# Mutations in a nanobody against a cadherin domain of human Fat 4

The starting design was a 123-residue nanobody (VHH) directed at a cadherin domain of human protocadherin Fat 4. How it sat on that domain was uncertain, since modelling gave it no reliable placement. All structures and effects on binding described here came from computation, and none from experiment.

Target sequence: LKSKYFTPVTKNVKVGTKLIRVTAIDDKDFGLNSEVEYFISNDNHLGKFKLDNDTGWISVASSLISDLNQNFFITVTAKDKGNPPLSSQATVHITVTEENYHTPEF

Starting binder sequence: QWQLVESGGGLVQAGGSLRLSCTASGFTNDPLMMGWYRQTAGNEREWVAFILVNGYSEYADSVKGRFTISRDNAKNTVYLQMNSLKPEDTAVYYCAAYKLRGFFVKLDEPAYWGQGTPVTVSS

Computed backbone of the complex, before any changes:
């Protein structure tokens, strides 16, 4: 996989919170954002996250309060409407943390 | 002010082992994600491994099965146990820490680097 992203999320996150938009997939592989569809092609998130197929946003779909230190992996495929269609993948690694007091900073 | 301090490098014969350490200090919040890179002369730094605050880790294919990354959160220290060393592992090894950009970190963009610890593996 060419694109790997990591996003920590506090166990106390509100359901519905948008975490990352998968347009972090390298846009050089596609034309303008019109005509791109997103879908999950491999995951272990057990319904905890959802993907908006039109916008590429991954958001929280259910409470993470019991998931401290769990790791979720979501492989997202972006596919254009070309003929033949071009596609690209990114892996989003989501880790559930206590609070954000352990995040890297400068 | 922050510091990443590496130790444990040195000279070892092929087939031998070394354990590298990296201690983080002076950060406002302890780094969530730390890793190791290595660099040979004339080349770009190459990712070796990373570890998250919860212990999850991943490795470059070239070191899987031979290297183990671990961390002690109470000491803010990350270790790289390097076993079955090969001459190809000869490099300067750099500790790295990552900066959160909004809600995500790109794995190829460490924000903080140590000074490096040389490792030489002889035939």
């Amino acid at each position: 996989l060419k694109s790997k992203y990591f996003t920590p999320v506090t166990k106390n996150v509100k359901v519905g919170t948008k975490l990352i938009r998968v347009t972090a997939i390298d846009d050089k592989d596609f034309g303008l954002n019109s005509e791109v569809e997103y879908f999950i092609s491999n995951d272990n998130h057990l319904g905890k996250f959802k993907l908006d197929n039109d916008t590429g946003w991954i958001s929280v779909a259910s409470s993470l309060i019991s998931d401290l230190n769990q790791n979720f992996f979501i492989t997202v495929t972006a596919k254009d409407k070309g003929n033949p269609p071009l596609s690209s993948q990114a892996t989003v690694h989501i880790t559930v943390t206590e609070e954000n007091y352990h995040t890297p900073e400068f | 002010q922050w510091q990443l301090v590496e130790s444990g490098g040195g000279l070892v014969q092929a087939g031998g082992s070394l354990r590298l350490s990296c201690t983080a200090s002076g950060f406002t919040n302890d780094p969530l994600m730390m890793g190791w890179y290595r660099q040979t002369a004339g080349n770009e730094r190459e990712w070796v491994a990373f570890i998250l605050v919860n212990g999850y880790s991943e490795y470059a294919d070239s070191v899987k099965g031979r290297f183990t990354i671990s961390r002690d959160n109470a000491k803010n220290t990350v270790y790289l146990q390097m076993n079955s060393l090969k001459p190809e592992d000869t490099a300067v090894y750099y500790c790295a820490a990552y900066k959160l950009r909004g809600f995500f970190v790109k794995l190829d963009e460490p924000a903080y680097w140590g000074q490096g610890t040389p490792v030489t593996v002889s035939s």

Residues are numbered sequentially along each chain, without an antibody numbering scheme. Each variant was made from, and compared with, the best design up to that point, called the baseline.

## N29I

N29I replaced a polar amide in the binder's CDR1 with a branched hydrocarbon. With the starting placement uncertain, Asn29 had no assignable partners. Carrying N29I, the binder was predicted to attach less firmly, and Asn29 stayed. The variant also lacked a reliable placement, so contacts could not explain the loss.

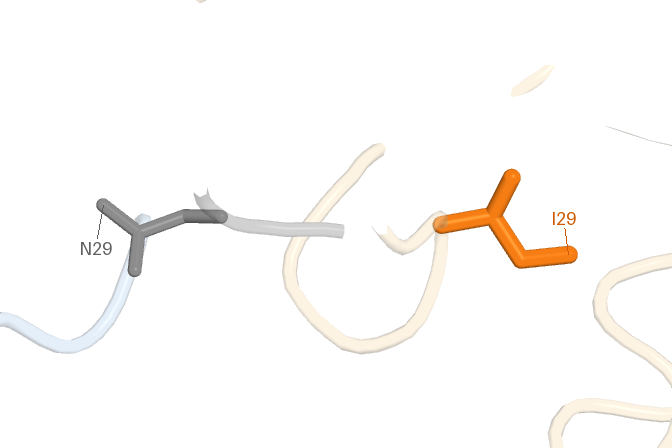
N29I, with the old binder laid onto the new pose, the old side chain gray and the new one orange; target residues, blue in close-ups, are too distant to appear. The close-ups each come from a single predicted structure, whose polar contacts are dashed; the discussion ignores those that don't recur across predictions.

## L100I

L100I moved the side-chain branch closer to the backbone at Leu100 of the binder's CDR3, whose partners were likewise unknown. With this mutation introduced, binding was expected to weaken, and Leu100 was retained. The placement remained unresolved, leaving no structural explanation.

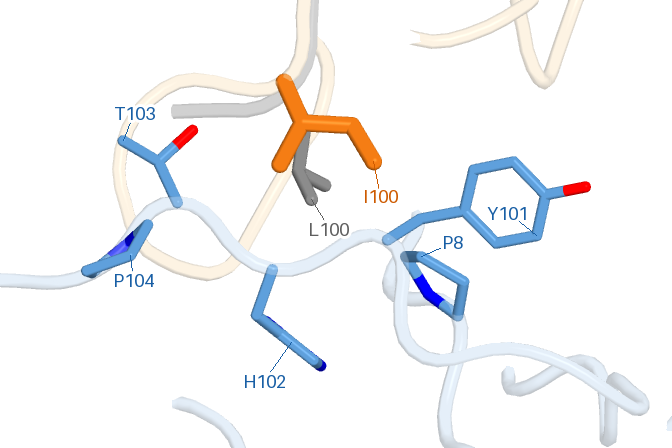
L100I, shown with target Pro8, Tyr101, His102, Thr103 and Pro104.

## L32F

L32F put an aromatic ring in place of Leu32, another CDR1 residue without assignable contacts. The variant showed a large gain in predicted affinity and became the baseline.

The binder now had a defined position, with Phe32 lying against target Phe6, Thr7, Pro8 and Thr95 in the strands and Tyr101 in a loop. A broad, flat ring probably bridged these separate stretches of chain better than leucine could.

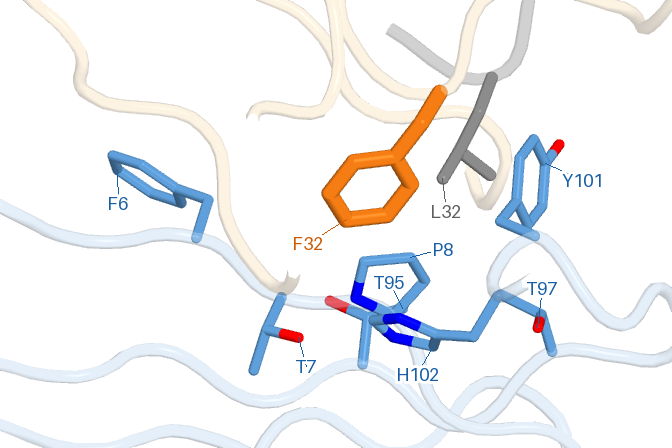
L32F among target Phe6, Thr7, Pro8, Thr95, Thr97, Tyr101 and His102.

## F103M

F103M exchanged a CDR3 ring for a flexible thioether. Phe103 had touched target Leu19, Ile20, Trp57 and His102, while its backbone hydrogen-bonded to target Thr7. Set against the baseline, the variant was modelled as a roughly equivalent binder and was not adopted.

Met103 kept the hydrogen bond and the Ile20 and Trp57 contacts, while binder Leu52 lost touch with target His93. The surrendered contacts apparently contributed little on balance.

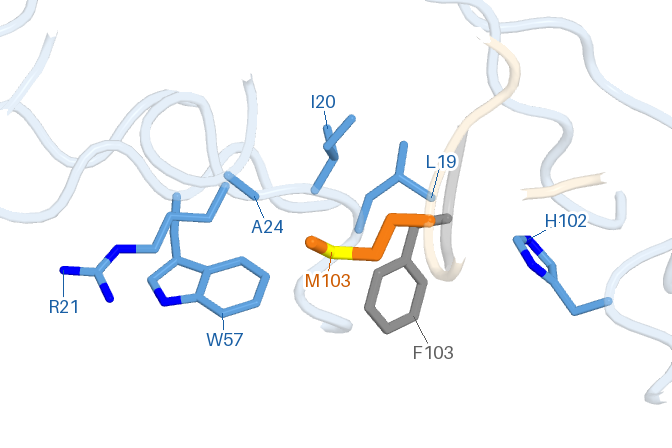
F103M with target Leu19, Ile20, Arg21, Ala24, Trp57 and His102.

## D108S

D108S removed a negative charge from CDR3, where Asp108 had no persistent contact with the target. The computed outcome was essentially flat for binding, and the baseline stood. Ser108 found no lasting partner either, which suggested that this position lay outside the working interface.

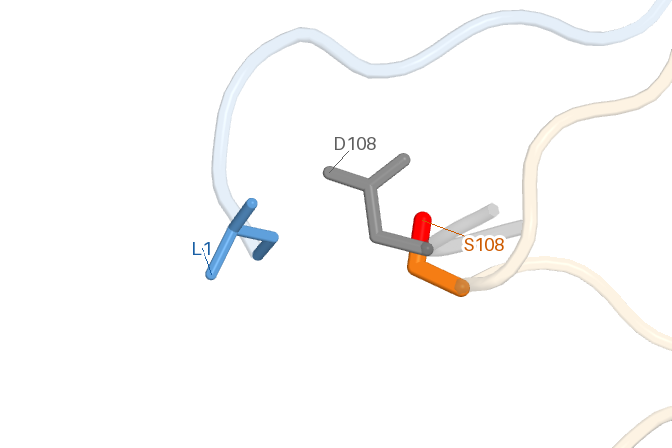
D108S, shown with target Leu1.

## F32V

F32V substituted a small branched side chain for the CDR1 ring that touched target Phe6, Thr7, Pro8, Thr95 and Tyr101. In predicted binding, the variant fell far below the baseline, and Phe32 was kept.

The binder could no longer be placed reliably. As with the original leucine, hydrophobicity alone seemed insufficient here, and the site probably needed the reach and flat face of a ring.

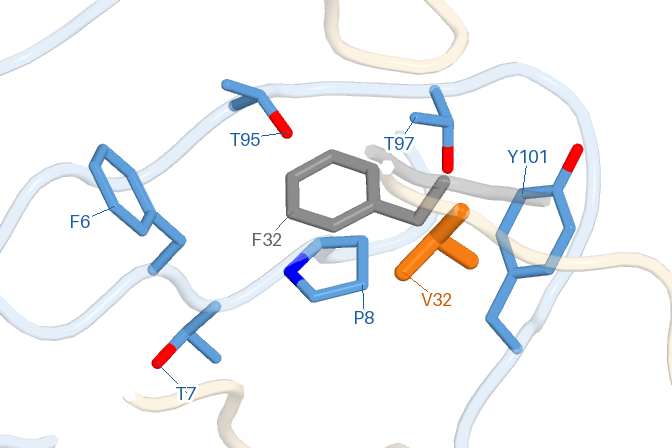
F32V among target Phe6, Thr7, Pro8, Thr95, Thr97 and Tyr101.

## Y56N

Y56N placed a short amide in CDR2, where Tyr56 had rested against Asn71, Phe73 and His93 on the target's strands. With Y56N, the binder was predicted to hold on far less firmly, and the mutation was dropped. No dependable arrangement of the complex remained. Asparagine was probably too small and polar to cover this partly aromatic patch.

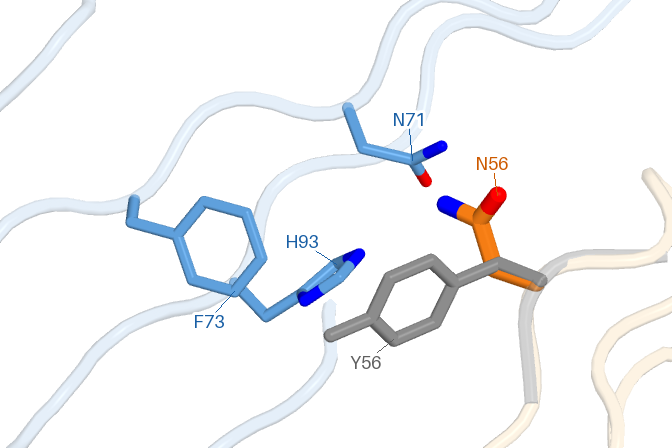
Y56N laid onto the earlier design's pose, with target Asn71, Phe73 and His93.

## Y56R

Y56R replaced the same tyrosine, the neighbour of target Asn71, Phe73 and His93, with a long, positively charged side chain. Once it was introduced, modelled binding weakened greatly, so Tyr56 stayed.

The binder's position again became uncertain. Arginine can stack on aromatic rings, but its flexibility and the cost of burying its charge may have made it a poor substitute.

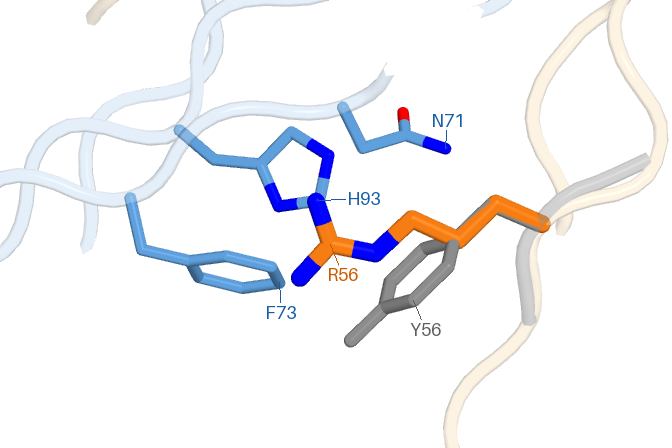
Y56R laid onto the earlier design's pose, beside target Asn71, Phe73 and His93.

## M33K

M33K introduced a charge in CDR1 at Met33, which had leaned on target Phe6. Evaluated against the target, the variant showed a large loss of predicted affinity and was set aside. Its contacts could not be assigned with confidence. Lysine resembles methionine in length and flexibility, so the likely difficulty was its charge in a nonpolar setting.

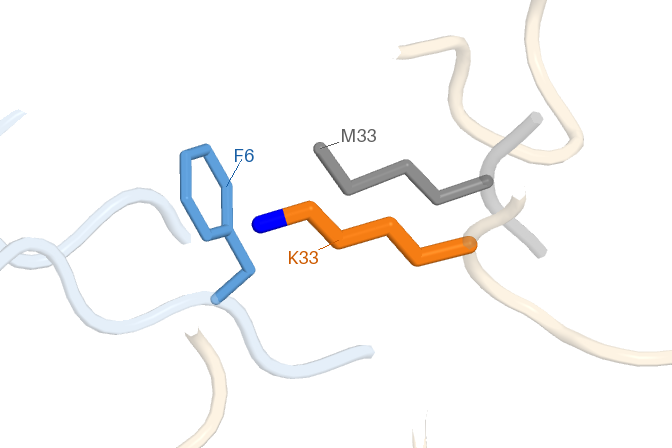
M33K beside target Phe6.

## M33Y

M33Y placed an aromatic ring where binder Met33 had met target Phe6. Compared with the baseline, this variant was a far weaker predicted binder, and Met33 remained.

No trustworthy placement emerged. The rigid, bulky ring may not have fitted, and together with the lysine result this suggested a need for a side chain both pliable and nonpolar.

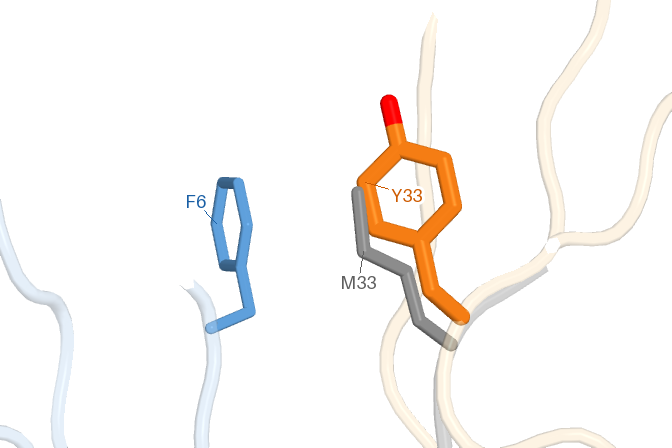
M33Y beside target Phe6.

## F103P

F103P constrained the CDR3 backbone at Phe103, which had hydrogen-bonded to target Thr7 and touched Leu19, Ile20, Trp57 and His102. The computed effect on binding was about neutral, and the baseline was unchanged.

Pro103 retained only the Ile20 contact and the backbone bond to Thr7. Because proline has no amide hydrogen, that bond presumably used its carbonyl oxygen. As with methionine, the phenyl ring appeared dispensable.

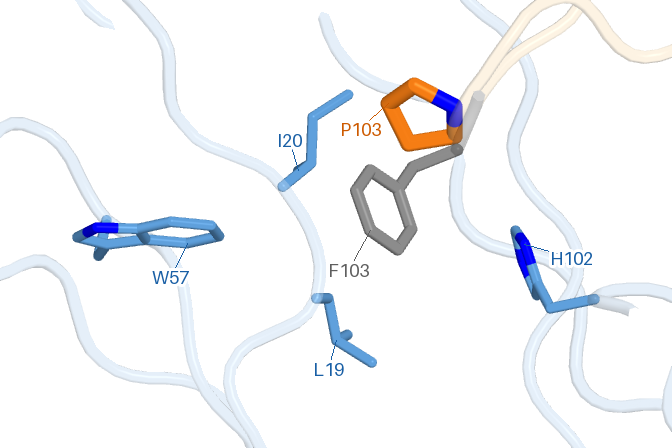
F103P with target Leu19, Ile20, Trp57 and His102.

## F50M

F50M replaced a CDR2 ring that lay against target Phe6. The variant roughly matched the baseline in predicted binding and was not carried forward.

Met50 still reached Phe6, as binder Val105 now did too, while binder Asn54 and Phe103 lost their respective contacts with target Thr95 and Trp57. A nonpolar side chain of similar size seemed sufficient at position 50, even without a ring.

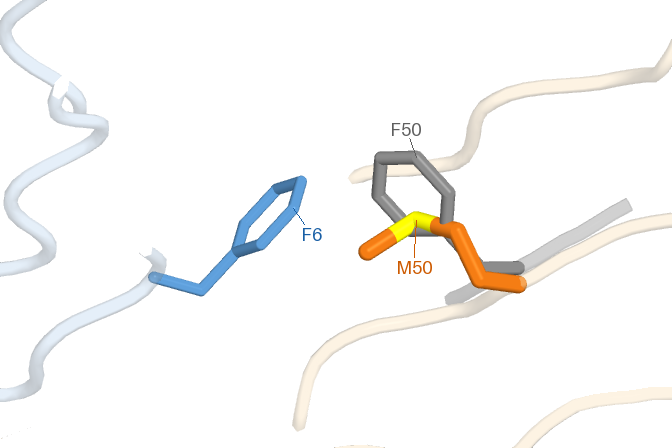
F50M beside target Phe6.

## L52W

L52W enlarged Leu52 of CDR2, which had touched target Phe6 and His93. Bearing tryptophan there, the binder was expected to attach far less firmly, and Leu52 was kept. The complex lost its defined arrangement, plausibly because the indole was too large for the space against the target's strands.

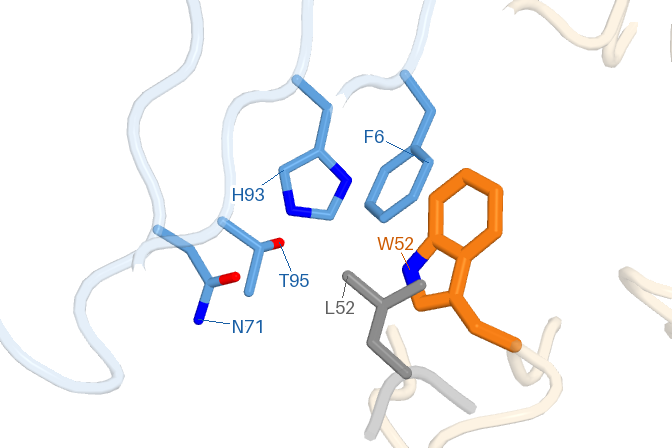
L52W with target Phe6, Asn71, His93 and Thr95.

## N29R

N29R lengthened a CDR1 side chain and gave it a positive charge. Asn29 had only grazed Glu99 and Tyr101 in the target's C-terminal loop. With N29R introduced, binding was predicted to improve, and L32F+N29R became the baseline.

Arg29 hydrogen-bonded to the backbone of target Asn100, Tyr101 and Thr103, lay against Tyr101 and Glu105, and formed a salt bridge with Glu105. Its reach, charge and hydrogen-bond donors probably accounted for the gain. Isoleucine offered none of these, although it had been tried on a different baseline.

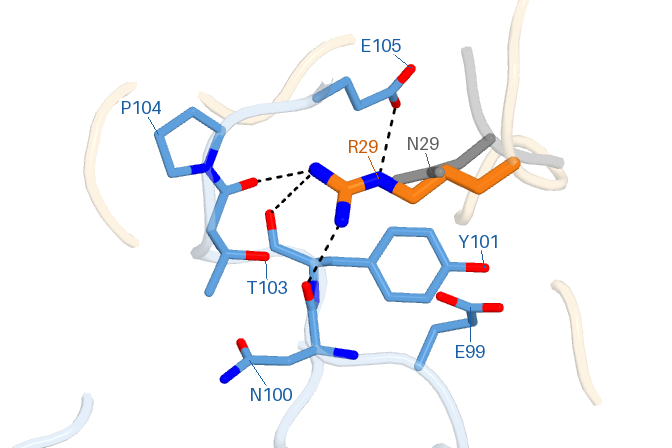
N29R with target Glu99, Asn100, Tyr101, Thr103, Pro104 and Glu105.

## V53F

V53F added bulk in CDR2, where Val53 had made only glancing contact with target Thr97 and Tyr101. The variant registered a loss in computed affinity and was not kept.

Phe53 merely brushed Tyr101. Binder Leu52 and Phe103 gained contacts with target Phe6 and His102, respectively, but binder Asp30 lost its backbone hydrogen bond to Tyr101, and Phe32 parted from target Phe6 and Thr7. The added ring may have displaced CDR1 while contributing little itself.

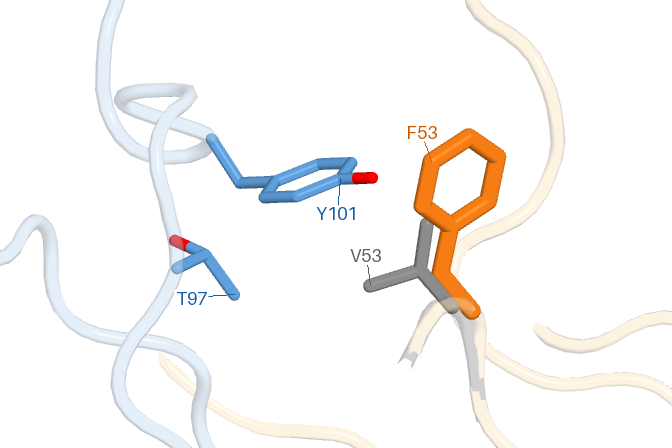
V53F with target Thr97 and Tyr101.

## F104M

F104M removed the CDR3 ring that had touched target Tyr5, Ile20, Ala24 and Ile25. Next to the baseline, the variant was modelled as a weaker binder, so Phe104 stayed.

Met104 kept all those partners except Ala24. Neighbouring Phe103 lost target Ile20 and Trp57 and picked up His102. The ring at position 104 probably filled this nonpolar patch more fully and may have steadied the loop.

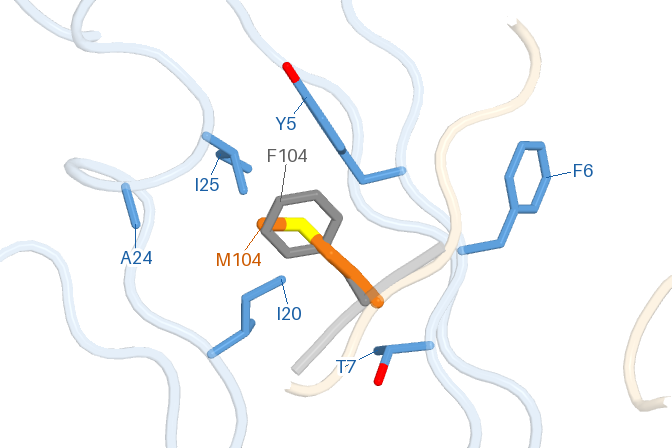
F104M among target Tyr5, Phe6, Thr7, Ile20, Ala24 and Ile25.

## Y56L

Y56L put an aliphatic side chain where binder Tyr56 had covered target Asn71, Phe73 and His93. The computed outcome was negative for binding, and the baseline held.

Leu56 reached only Asn71, and binder Leu52 traded target His93 for Phe6. Leucine preserved a defined complex where asparagine and arginine, on an earlier baseline, had not. All three results pointed to a preference for an aromatic ring.

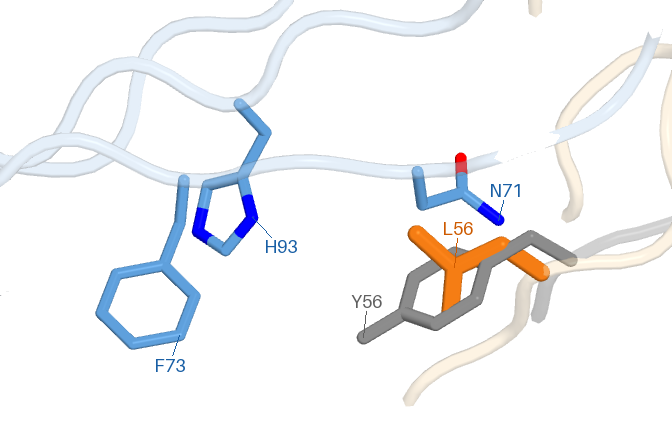
Y56L with target Asn71, Phe73 and His93.

## F103G

F103G removed the side chain of binder Phe103, which in this baseline touched target Ile20 and Trp57 while its backbone bonded to Thr7. The variant outperformed the baseline in predicted binding and replaced it.

Gly103 kept only the backbone hydrogen bond, so its contacts did not explain the gain. That bond had persisted with phenylalanine, methionine and proline, all of which fared similarly. Glycine may have allowed a backbone conformation or a closer approach unavailable to the others.

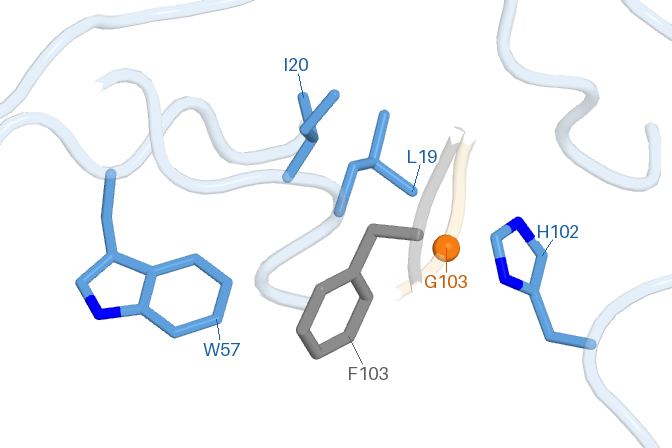
F103G with target Leu19, Ile20, Trp57 and His102.

## N29R+L32F+F103G and the target's preferences

The best design overall carried N29R+L32F+F103G. It was predicted to bind far better than the start, and its interface was modelled with moderate confidence.

Final binder sequence: QWQLVESGGGLVQAGGSLRLSCTASGFTRDPFMMGWYRQTAGNEREWVAFILVNGYSEYADSVKGRFTISRDNAKNTVYLQMNSLKPEDTAVYYCAAYKLRGGFVKLDEPAYWGQGTPVTVSS

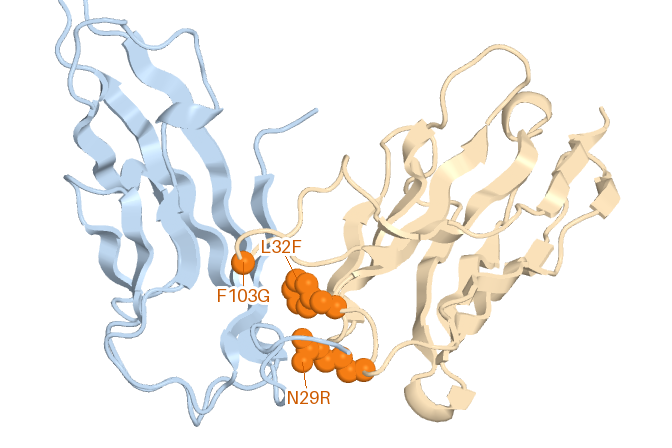
The whole final complex, with the target pale blue, the binder pale orange and the side chains that differ from the start as orange spheres.

The predictions favored a closely fitted nonpolar cluster around target Phe6. Binder Phe32 was central, linking the strands to target Tyr101, and both leucine and valine fared far worse there. Met33 tolerated neither lysine nor tyrosine, whereas position 50 accepted phenylalanine or methionine. Aromatic rings were also preferred at binder Tyr56, against target Asn71, Phe73 and His93, and at binder Phe104, against target Tyr5 and Ile20.

Polar contacts completed the modelled interface. The target's C-terminal loop favored a long, positively charged hydrogen-bond donor, Arg29, to engage its backbone and Glu105. The backbones of binder Asp30, Gly103 and Val105 bonded to target Tyr101, Thr7 and Phe6, respectively. Binder Asn54 hydrogen-bonded to target Asn69 and Asn71, and binder Glu58 paired with target Lys4, though neither binder residue was tested by mutation.

The predictions disfavored charge at binder positions 33 and 56, loss of the rings at 32, 56 and 104, and added aromatic bulk at 52 and 53. At position 103, where the lasting interaction came from the backbone, they favored having no side chain at all.